# Mutating an antibody against a JAB domain-containing protein

The target, a JAB domain-containing protein from Cytophagales: MQIENVFSQKKVAEIELSYTPHLKPSELPKVQDSEYAYSLFLHTWDKNKLEFIEQFRAVFLTRANRVLGICTLSTGGTNSTVIDIKVLFAAAIKSNASAMIIAHNHPSGNLQASESDIILTKRIDEVGQLLGIILLDHLIITADGYFSLKDQGAF

The starting antibody Fv, numbered sequentially along each chain: VH: QVQLVQSGSELKKPGASVKVSCKASGYTFTTRLMHWVRQAPGQGLEWMGWILAFVDKTTYADDFKGRFVFSLDTSVSTAYLQISSLKAEDTAVYYCARRGSNISELGYWGQGTLVTVSS VL: DIVMTQSPLSLPVTPGEPASISCKSSQSLVYNATNKDLLAWYLQKPGQSPQLLIYWASKRASGVPDRFSGSGSGTDFTLKISRVEAEDVGVYYCKQHLSRHAFGQGTKLEIK

Predicted complex (target, then binder):
């Protein structure tokens, strides 16, 4: 049996890792604090969804807190209490992030964090510490404002 | 050093308009909320709302929707409060304020601008 | 809307004596994620802008003397000054920021 039959016939998935930046490092925005992060999330948030449906999003950062990218991790009613942490960290690793900020909106306008939000935040923080990808903050955002879980001392 | 410097006092007649300015320095103006707070003579403080330049977003407290308009000029790092169709009850000191370095509490305040509306 | 009610509205005090100011909110101010009350105290000295004294009901802001202390939780809060000094004259406000912002009516502290 030829070992090359499996690999030469492309029957096994090949996995490739790459990141293609579009801007010079000096051109990337620098996140200074939670209020700047709110401004960034609010600027990039789909206005039609901010008050209508929950989304969970992440901003990935360099060691100098410059923005490498932003992604949406979940949208609406599929499973608001569970984010696939593997997907989050796959995106973080793919962008070569040293840090991240996560956020989700509350369409109701209520800035209270759920117990599941806190459990998820702590779990992400623990995994990030192991991987050297620091969770700097988790924002709860509404059209009228935000709460930073880090500023409020939740983790 | 974060500083908020407001324009001088104004004396106006009912029905006129006024535009109070608040010039900010010592921080990145466009990414911060600028709050406005009213204090009528002998009265307490009333939160009016905030404006954020980065996304051109305003939020007004319910009692201040209408005649009260927040705006910005980012080229000179200045926030404005415009009050149209002035009434005697608009007589007050108007403050601009920004969050402090810690949490969401208001740690930096302008010196206040007295607006007097009288016939 | 959350209504903040202070008492007393006027508080004459002899220098060196303690002072106590009450603040009640129409709703609990507890932020459930941290169990902290989103209640602050501000002082406005005569002719000055307000300044932050206490946040999270009991945490002193930087530079605030330790004779100022805050206590309480939920809907009932107290600011205490262990020994009033002449420089403490002014109007004290409580403020919540759990739902936007709302100030109490203020308590004017005066020296007898």
């Amino acid at each position: 049996m030829q070992i090359e039959n499996v690999f030469s016939q492309k029957k096994v998935a090949e996995i490739e890792l790459s990141y293609t930046p579009h801007l010079k490092p000096s051109e990337l925005p620098k996140v200074q604090d939670s209020e700047y992060a709110y401004s960034l999330f609010l600027h990039t948030w789909d206005k039609n969804k901010l008050e209508f449906i929950e989304q969970f999003r992440a901003v990935f950062l360099t060691r100098a807190n410059r923005v490498l990218g932003i992604c949406t991790l979940s949208t609406g009613g599929t499973n608001s209490t569970v984010i696939d942490i593997k997907v989050l960290f796959a995106a973080a690793i793919k962008s070569n992030a040293s840090a991240m900020i996560i956020a989700h909106n509350h369409p109701s306008g209520n800035l209270q964090a759920s117990e599941s939000d806190i459990i998820l935040t702590k779990r992400i923080d623990e995994v990030g510490q192991l991987l050297g990808i620091i969770l700097l903050d988790h924002l709860i955002i509404t059209a009228d404002g935000y709460f930073s879980l880090k500023d409020q001392g939740a983790f | 050093q974060v500083q908020l410097v407001q324009s001088g006092s104004e004396l106006k007649k009912p029905g006129a308009s006024v535009k109070v300015s608040c010039k900010a320095s010592g921080y990145t103006f466009t990414t911060r909320l600028m709050h406005w707070v009213r204090q009528a003579p002998g009265q307490g403080l009333e939160w009016m709302g905030w404006i954020l330049a980065f996304v051109d977003k305003t939020t007004y407290a319910d009692d201040f929707k209408g005649r009260f308009v927040f705006s910005l000029d980012t080229s000179v790092s200045t926030a404005y409060l415009q009050i149209s169709s002035l009434k005697a009850e608009d007589t007050a000191v108007y403050y601009c304020a920004r969050r402090g370095s810690n949490i969401s509490e208001l740690g930096y305040w302008g010196q206040g601008t007295l607006v007097t509306v009288s016939s | 809307d959350i209504v903040m009610t202070q008492s007393p509205l006027s508080l004459p005090v002899t220098p060196g004596e303690p002072a106590s100011i009450s603040c009640k909110s129409s709703q609990s101010l507890v932020y459930n994620a941290t169990n902290k009350d989103l209640l602050a105290w501000y002082l406005q000295k005569p002719g000055q802008s307000p300044q932050l004294l206490i946040y999270w009901a009991s945490k002193r802001a930087s530079g605030v003397p330790d004779r100022f202390s805050g206590s309480g939780s939920g809907t009932d809060f107290t600011l205490k000054i262990s020994r009033v000094e002449a420089e403490d004259v002014g109007v004290y406000y409580c403020k919540q920021h759990l739902s936007r912002h709302a100030f109490g009516q203020g308590t004017k502290l005066e020296i007898k």

All structures and binding outcomes described here are computed predictions, not measurements.

## CDR-H1 and CDR-L1

What happens with VH R32H and VL T34S? VH R32 forms a salt bridge with target D33 and rests on E35, while VL T34 lies against target Q152 and A154.

The design ranks far higher than the start and becomes the baseline. The histidine hydrogen-bonds to target D33 and packs against both acidic residues, and the serine hydrogen-bonds to the backbone of target Q152. Smaller polar side chains may let both loops settle closer, though neither mutation can take the credit alone.

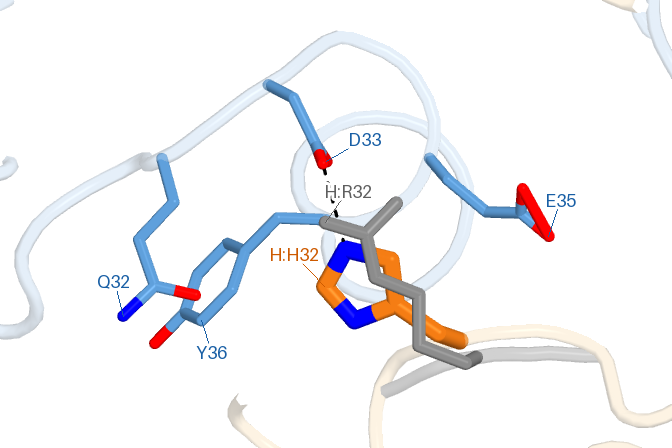
VH R32H beside target D33 and E35, with the old side chain gray, the new one orange and target residues blue. These views use one predicted model apiece and draw its polar contacts as dashes; the text goes by what most predictions agree on, which may be fewer bonds.

## CDR-H3 and neighboring loops

How do VH T59D and VH S104T fare? VH T59 grazes target D144, and VH S104 hydrogen-bonds to target Q152.

This pair ranks far lower and is dropped. No reliable complex emerges, but placing one aspartate beside another plausibly causes repulsion.

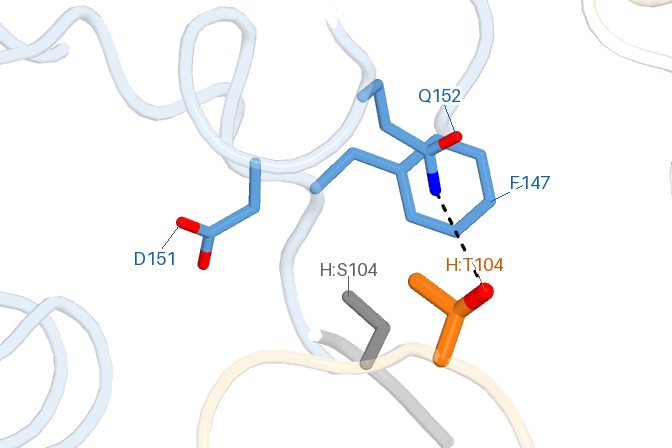
VH S104T near target F147, D151 and Q152.

What about VH R99H with VL N32S? VH R99 hydrogen-bonds to target S34 and Y146, rests on E35 and forms a salt bridge with D151. VL N32 hydrogen-bonds to target Q112 and A113.

The mutations are predicted to be strongly deleterious, so the baseline stays. The binding pose is uncertain. Histidine, shorter and mostly uncharged, probably cannot maintain the arginine's network, and the serine may add to the loss.

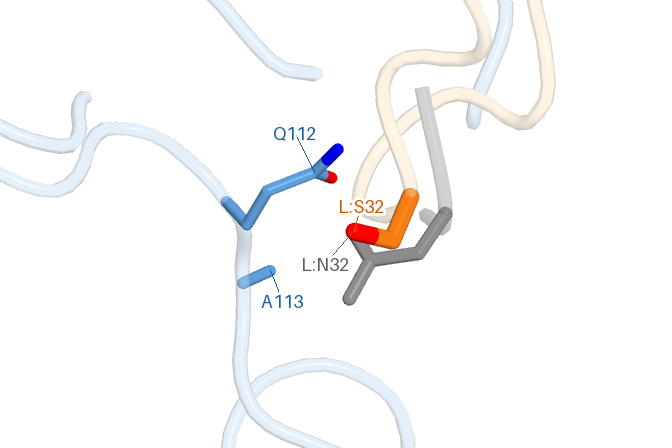
VL N32S, laid onto the baseline's pose, near target Q112 and A113.

## The VL loops

What follows from VL S34T and VL L98F? The serine bonds to the backbone of target Q152 and sits against G153 and A154; the leucine brushes target Q112 and F147.

The design ranks lower and is set aside. The phenylalanine leans on target Q112, but the restored threonine lacks the backbone bond, and VL V30 loses its bond to target Q112. Either added bulk could be displacing CDR-L1.

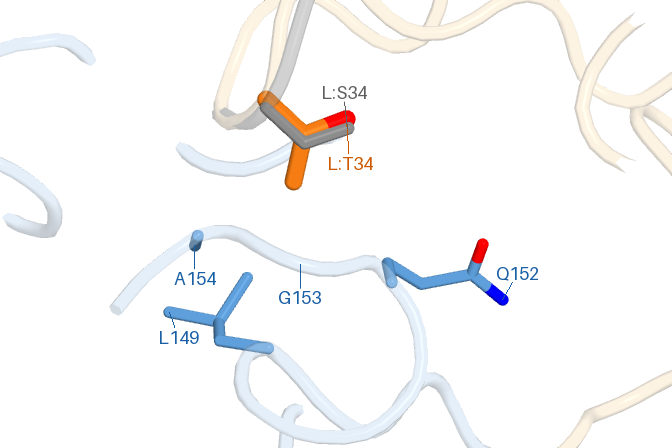
VL S34T beside target Q152, G153 and A154.

What do VL Y31F, N32I and W56I do together? VL Y31 bonds to the backbone of target L111 and nestles among L111, Q112, F147 and Q152. VL N32 bonds to target Q112 and A113, and VL W56 covers target Q152 and G153.

They are expected to hurt greatly and are not kept. No dependable pose is found, perhaps because polar groups and a broad ring disappear at once.

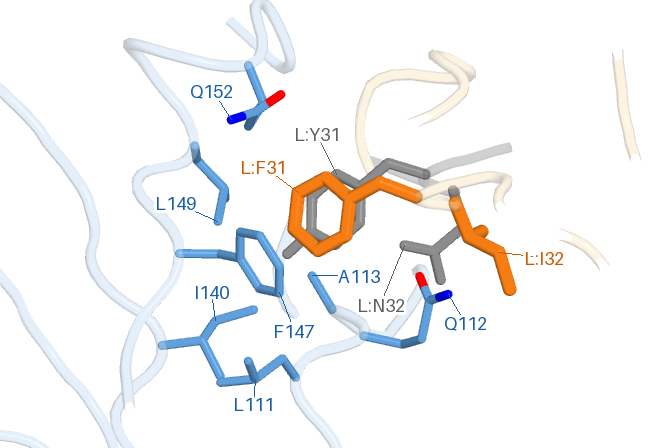
VL Y31F and N32I near target L111, Q112, A113 and F147.

## The VH loops and nearby VL positions

Where do VH T28D and VH L106F lead? VH T28 hydrogen-bonds to target Q32, while VH L106 has no lasting contact with the target.

The pair is predicted to be beneficial and joins the baseline. The aspartate only skims target Q32 and Y36, and the phenylalanine makes no consistent contact, so the contacts do not explain the gain.

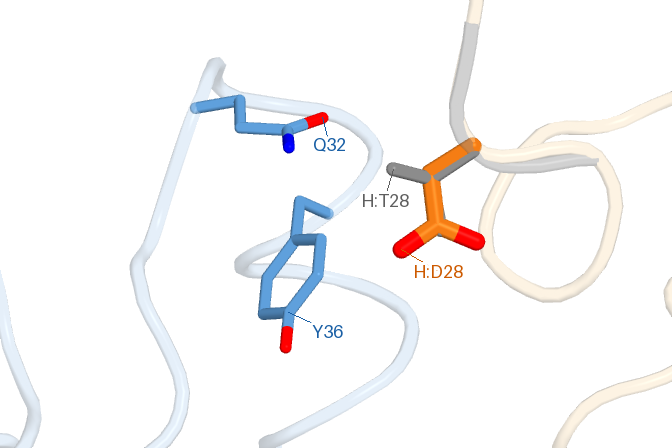
VH T28D near target Q32 and Y36.

What is the effect of VH D56N, VH S104N and VL K36N? VH D56 makes no regular contact, VH S104 bonds to target Q152, and VL K36 just reaches that glutamine.

The set is predicted to be neutral and is not adopted. VH N104 loses the serine's bond, while VL N36 and VL H97 each gain one to target Q152. These changes may offset one another.

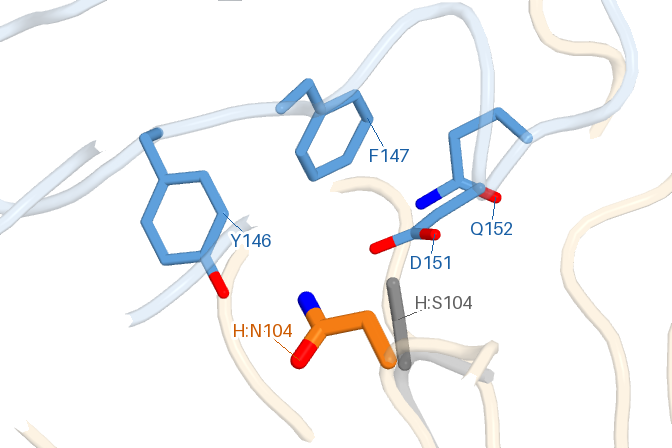
VH S104N near target Y146, F147 and Q152.

How does the antibody respond to VH L33H, R99S and S104N? VH L33 holds target E35 through packing and a backbone hydrogen bond, VH R99 links target S34, E35, Y146 and D151, and VH S104 bonds to target Q152.

It ranks far lower, leaving the baseline unchanged. The complex cannot be placed with confidence. Since VH S104N appears in a neutral design, suspicion falls on the other two mutations, especially the loss of positive charge between target E35 and D151.

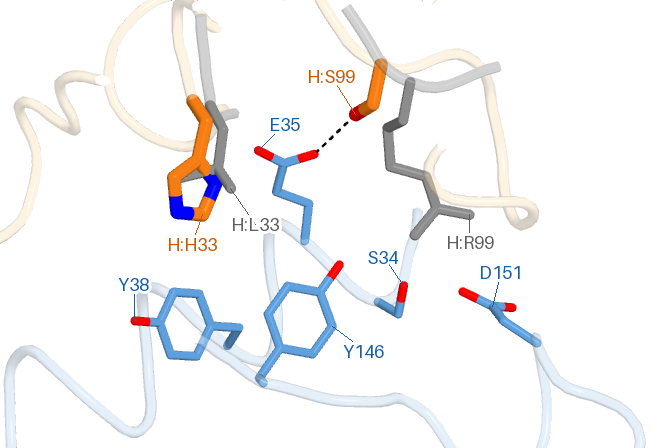
VH L33H and R99S near target S34, E35, Y146 and D151.

What comes of VH F54L, VH R98K and VL R100G? VH F54 lies on target S39 and H43, VH R98 has no persistent contact, and VL R100 forms a salt bridge with target D144.

These mutations are expected to help, and all three carry forward. The leucine keeps the ring's contacts, while the lysine and glycine make no stable ones. VH T59 gains a hydrogen bond to target D144, and VL H97 one to target Q152. Those bonds may compensate for the lost salt bridge, but no single mutation is isolated.

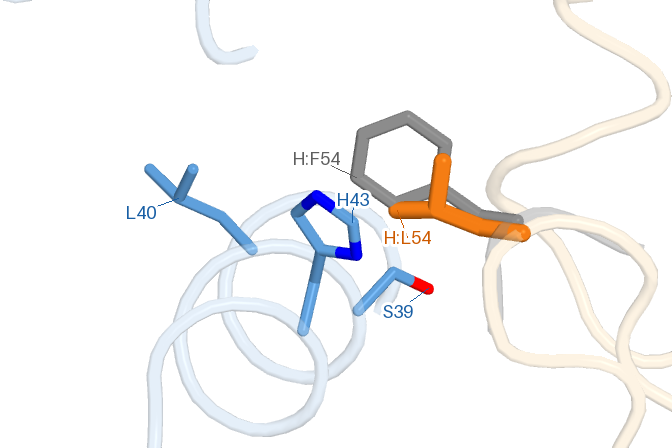
VH F54L beside target S39 and H43.

## The target helix around E35 and S39

How does VH H32K perform alongside VL K36T and L98Q? The histidine bonds to target D33 and packs against D33, E35 and Y36. VL K36 lightly touches target Q152 and G153, as VL L98 does target Q112 and F147.

The baseline holds, as this design ranks lower. The new lysine forms a salt bridge with target D33, the threonine bonds to the backbone of target Q152, and the glutamine remains peripheral. However, VH T31 stops packing against target S39, suggesting that the long lysine shifts CDR-H1.

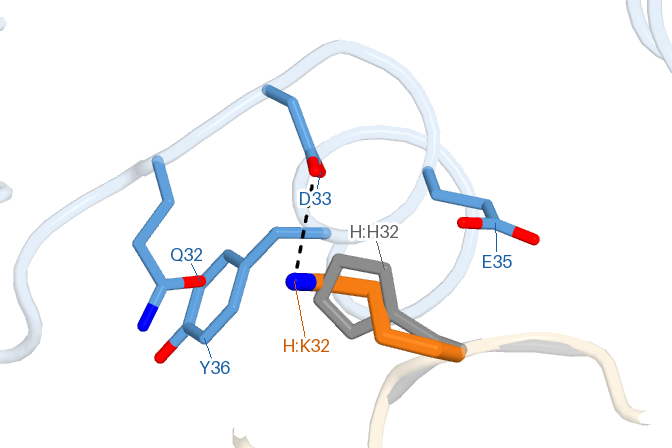
VH H32K beside target D33, E35 and Y36.

And VH H32R with VL Y31W? The histidine sits against target D33, E35 and Y36, while the tyrosine bonds to target L111 and contacts Q112, F147 and Q152.

This combination is predicted to be deleterious and is discarded. The arginine regains its salt bridge, yet VH T31 again loses its packing on target S39, so fit may matter more than charge here. The tryptophan keeps the bond to target L111 but may crowd VL H97, which leaves target F147.

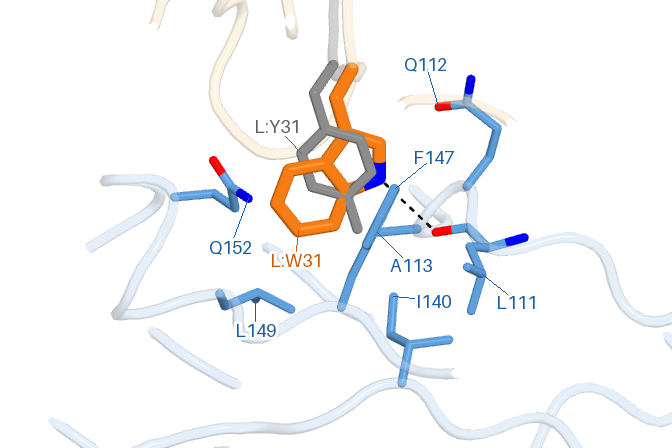
VL Y31W among target L111, Q112, F147 and L149.

What results from VH D28G and VH L52D? VH D28 is at the fringe of target Q32 and Y36, and VH L52 rests against target S39.

The design ranks far lower and goes no further. The glycine has no regular contact. The new aspartate hydrogen-bonds to target S39, but VH T31 loses both its bond and its packing there. Burying a charge against the helix is probably costly, and glycine may also loosen CDR-H1.

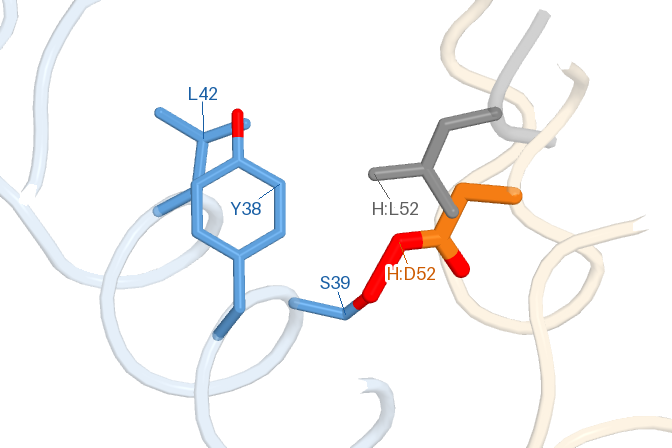
VH L52D near target Y38, S39 and L42.

## CDR-L1 and the surface around target F147

What happens with VL Y31G and VL S34A? The tyrosine spans target L111, Q112, F147 and Q152, and the serine bonds to the backbone of target Q152.

The pair is expected to hurt substantially and is left out. The glycine makes no lasting contact, while the alanine still meets target G153 and A154 but has no hydroxyl to bond with. Removing the ring probably leaves a gap over a largely hydrophobic patch.

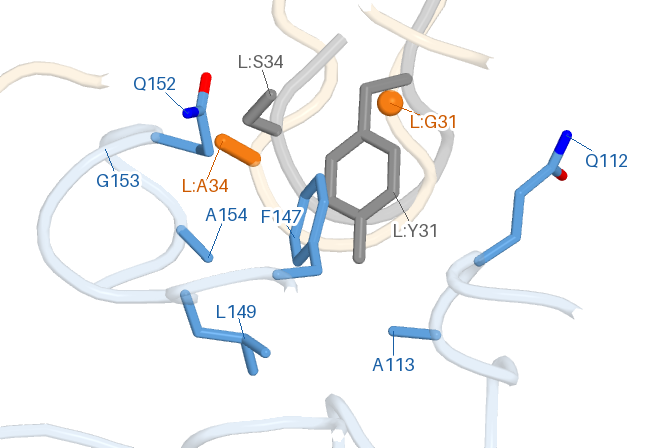
VL Y31G and S34A near target Q112, F147, Q152 and A154.

How do VH S104N and VL Y31F compare with the baseline? The serine's hydroxyl bonds to target Q152, and the tyrosine's to the backbone of target L111.

The design ranks about level, and the baseline is retained. Both bonds vanish, but the phenylalanine packs against target Q112, F147, L149 and Q152. The ring thus seems more important than its hydroxyl, which points to VL N32I or W56I in the earlier design containing VL Y31F.

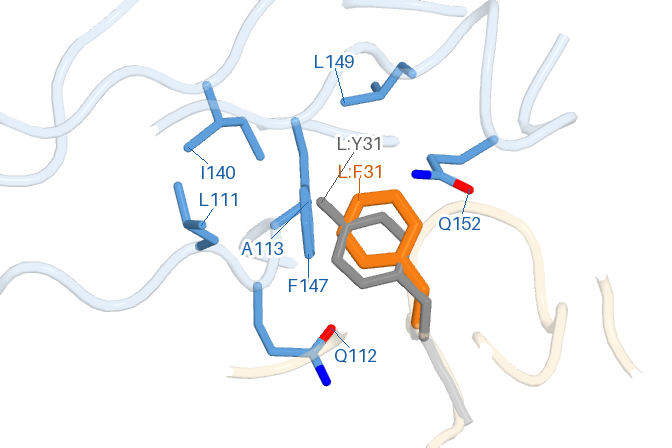
VL Y31F among target L111, Q112, F147 and L149.

What about VL Y31K, L38Y and L98G? All three original residues meet target F147: VL Y31 and L38 pack against it and target Q152, while VL L98 only grazes it.

The mutations are predicted to be highly deleterious and are not retained. No trustworthy pose results. A charged lysine probably suits this patch poorly, and the new tyrosine may crowd it.

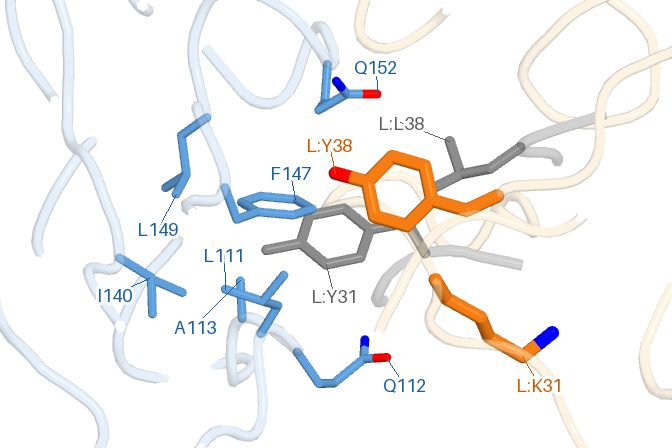
VL Y31K and L38Y near target F147, L149 and Q152.

## What the target wants from a binder

The best design ranks far higher than the start and carries VH T28D, R32H, F54L, R98K and L106F, with VL T34S and R100G: VH: QVQLVQSGSELKKPGASVKVSCKASGYDFTTHLMHWVRQAPGQGLEWMGWILALVDKTTYADDFKGRFVFSLDTSVSTAYLQISSLKAEDTAVYYCAKRGSNISEFGYWGQGTLVTVSS VL: DIVMTQSPLSLPVTPGEPASISCKSSQSLVYNASNKDLLAWYLQKPGQSPQLLIYWASKRASGVPDRFSGSGSGTDFTLKISRVEAEDVGVYYCKQHLSGHAFGQGTKLEIK

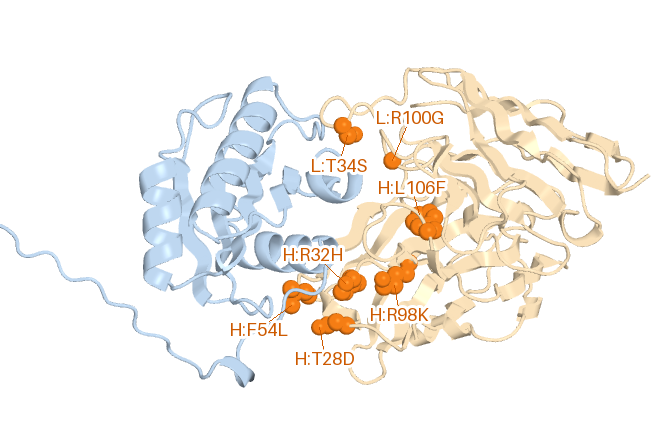
The whole final complex, with the target pale blue, the binder pale orange and side chains that differ from the start as orange spheres.

Because the mutations come in groups, these preferences are inferences. On VH, the predictions favor arginine at 99, linking target S34, E35, Y146 and D151, and histidine at 32 against target D33. Aliphatic residues at VH 52, 54 and 55 suit the helix bearing target S39, L42 and H43, while threonine at VH 59 partners target D144.

On VL, they favor tyrosine or phenylalanine at 31 over target F147, asparagine at 32 beside target Q112, and serine at 34 for the backbone of target Q152, with VL L38 and W56 packing nearby.

They argue against acidic residues at VH 52 or 59, long basic ones at VH 32, shortening VH R99, and removing or enlarging the ring at VL 31. An added salt bridge or hydrogen bond is not expected to help when neighboring contacts are lost in exchange.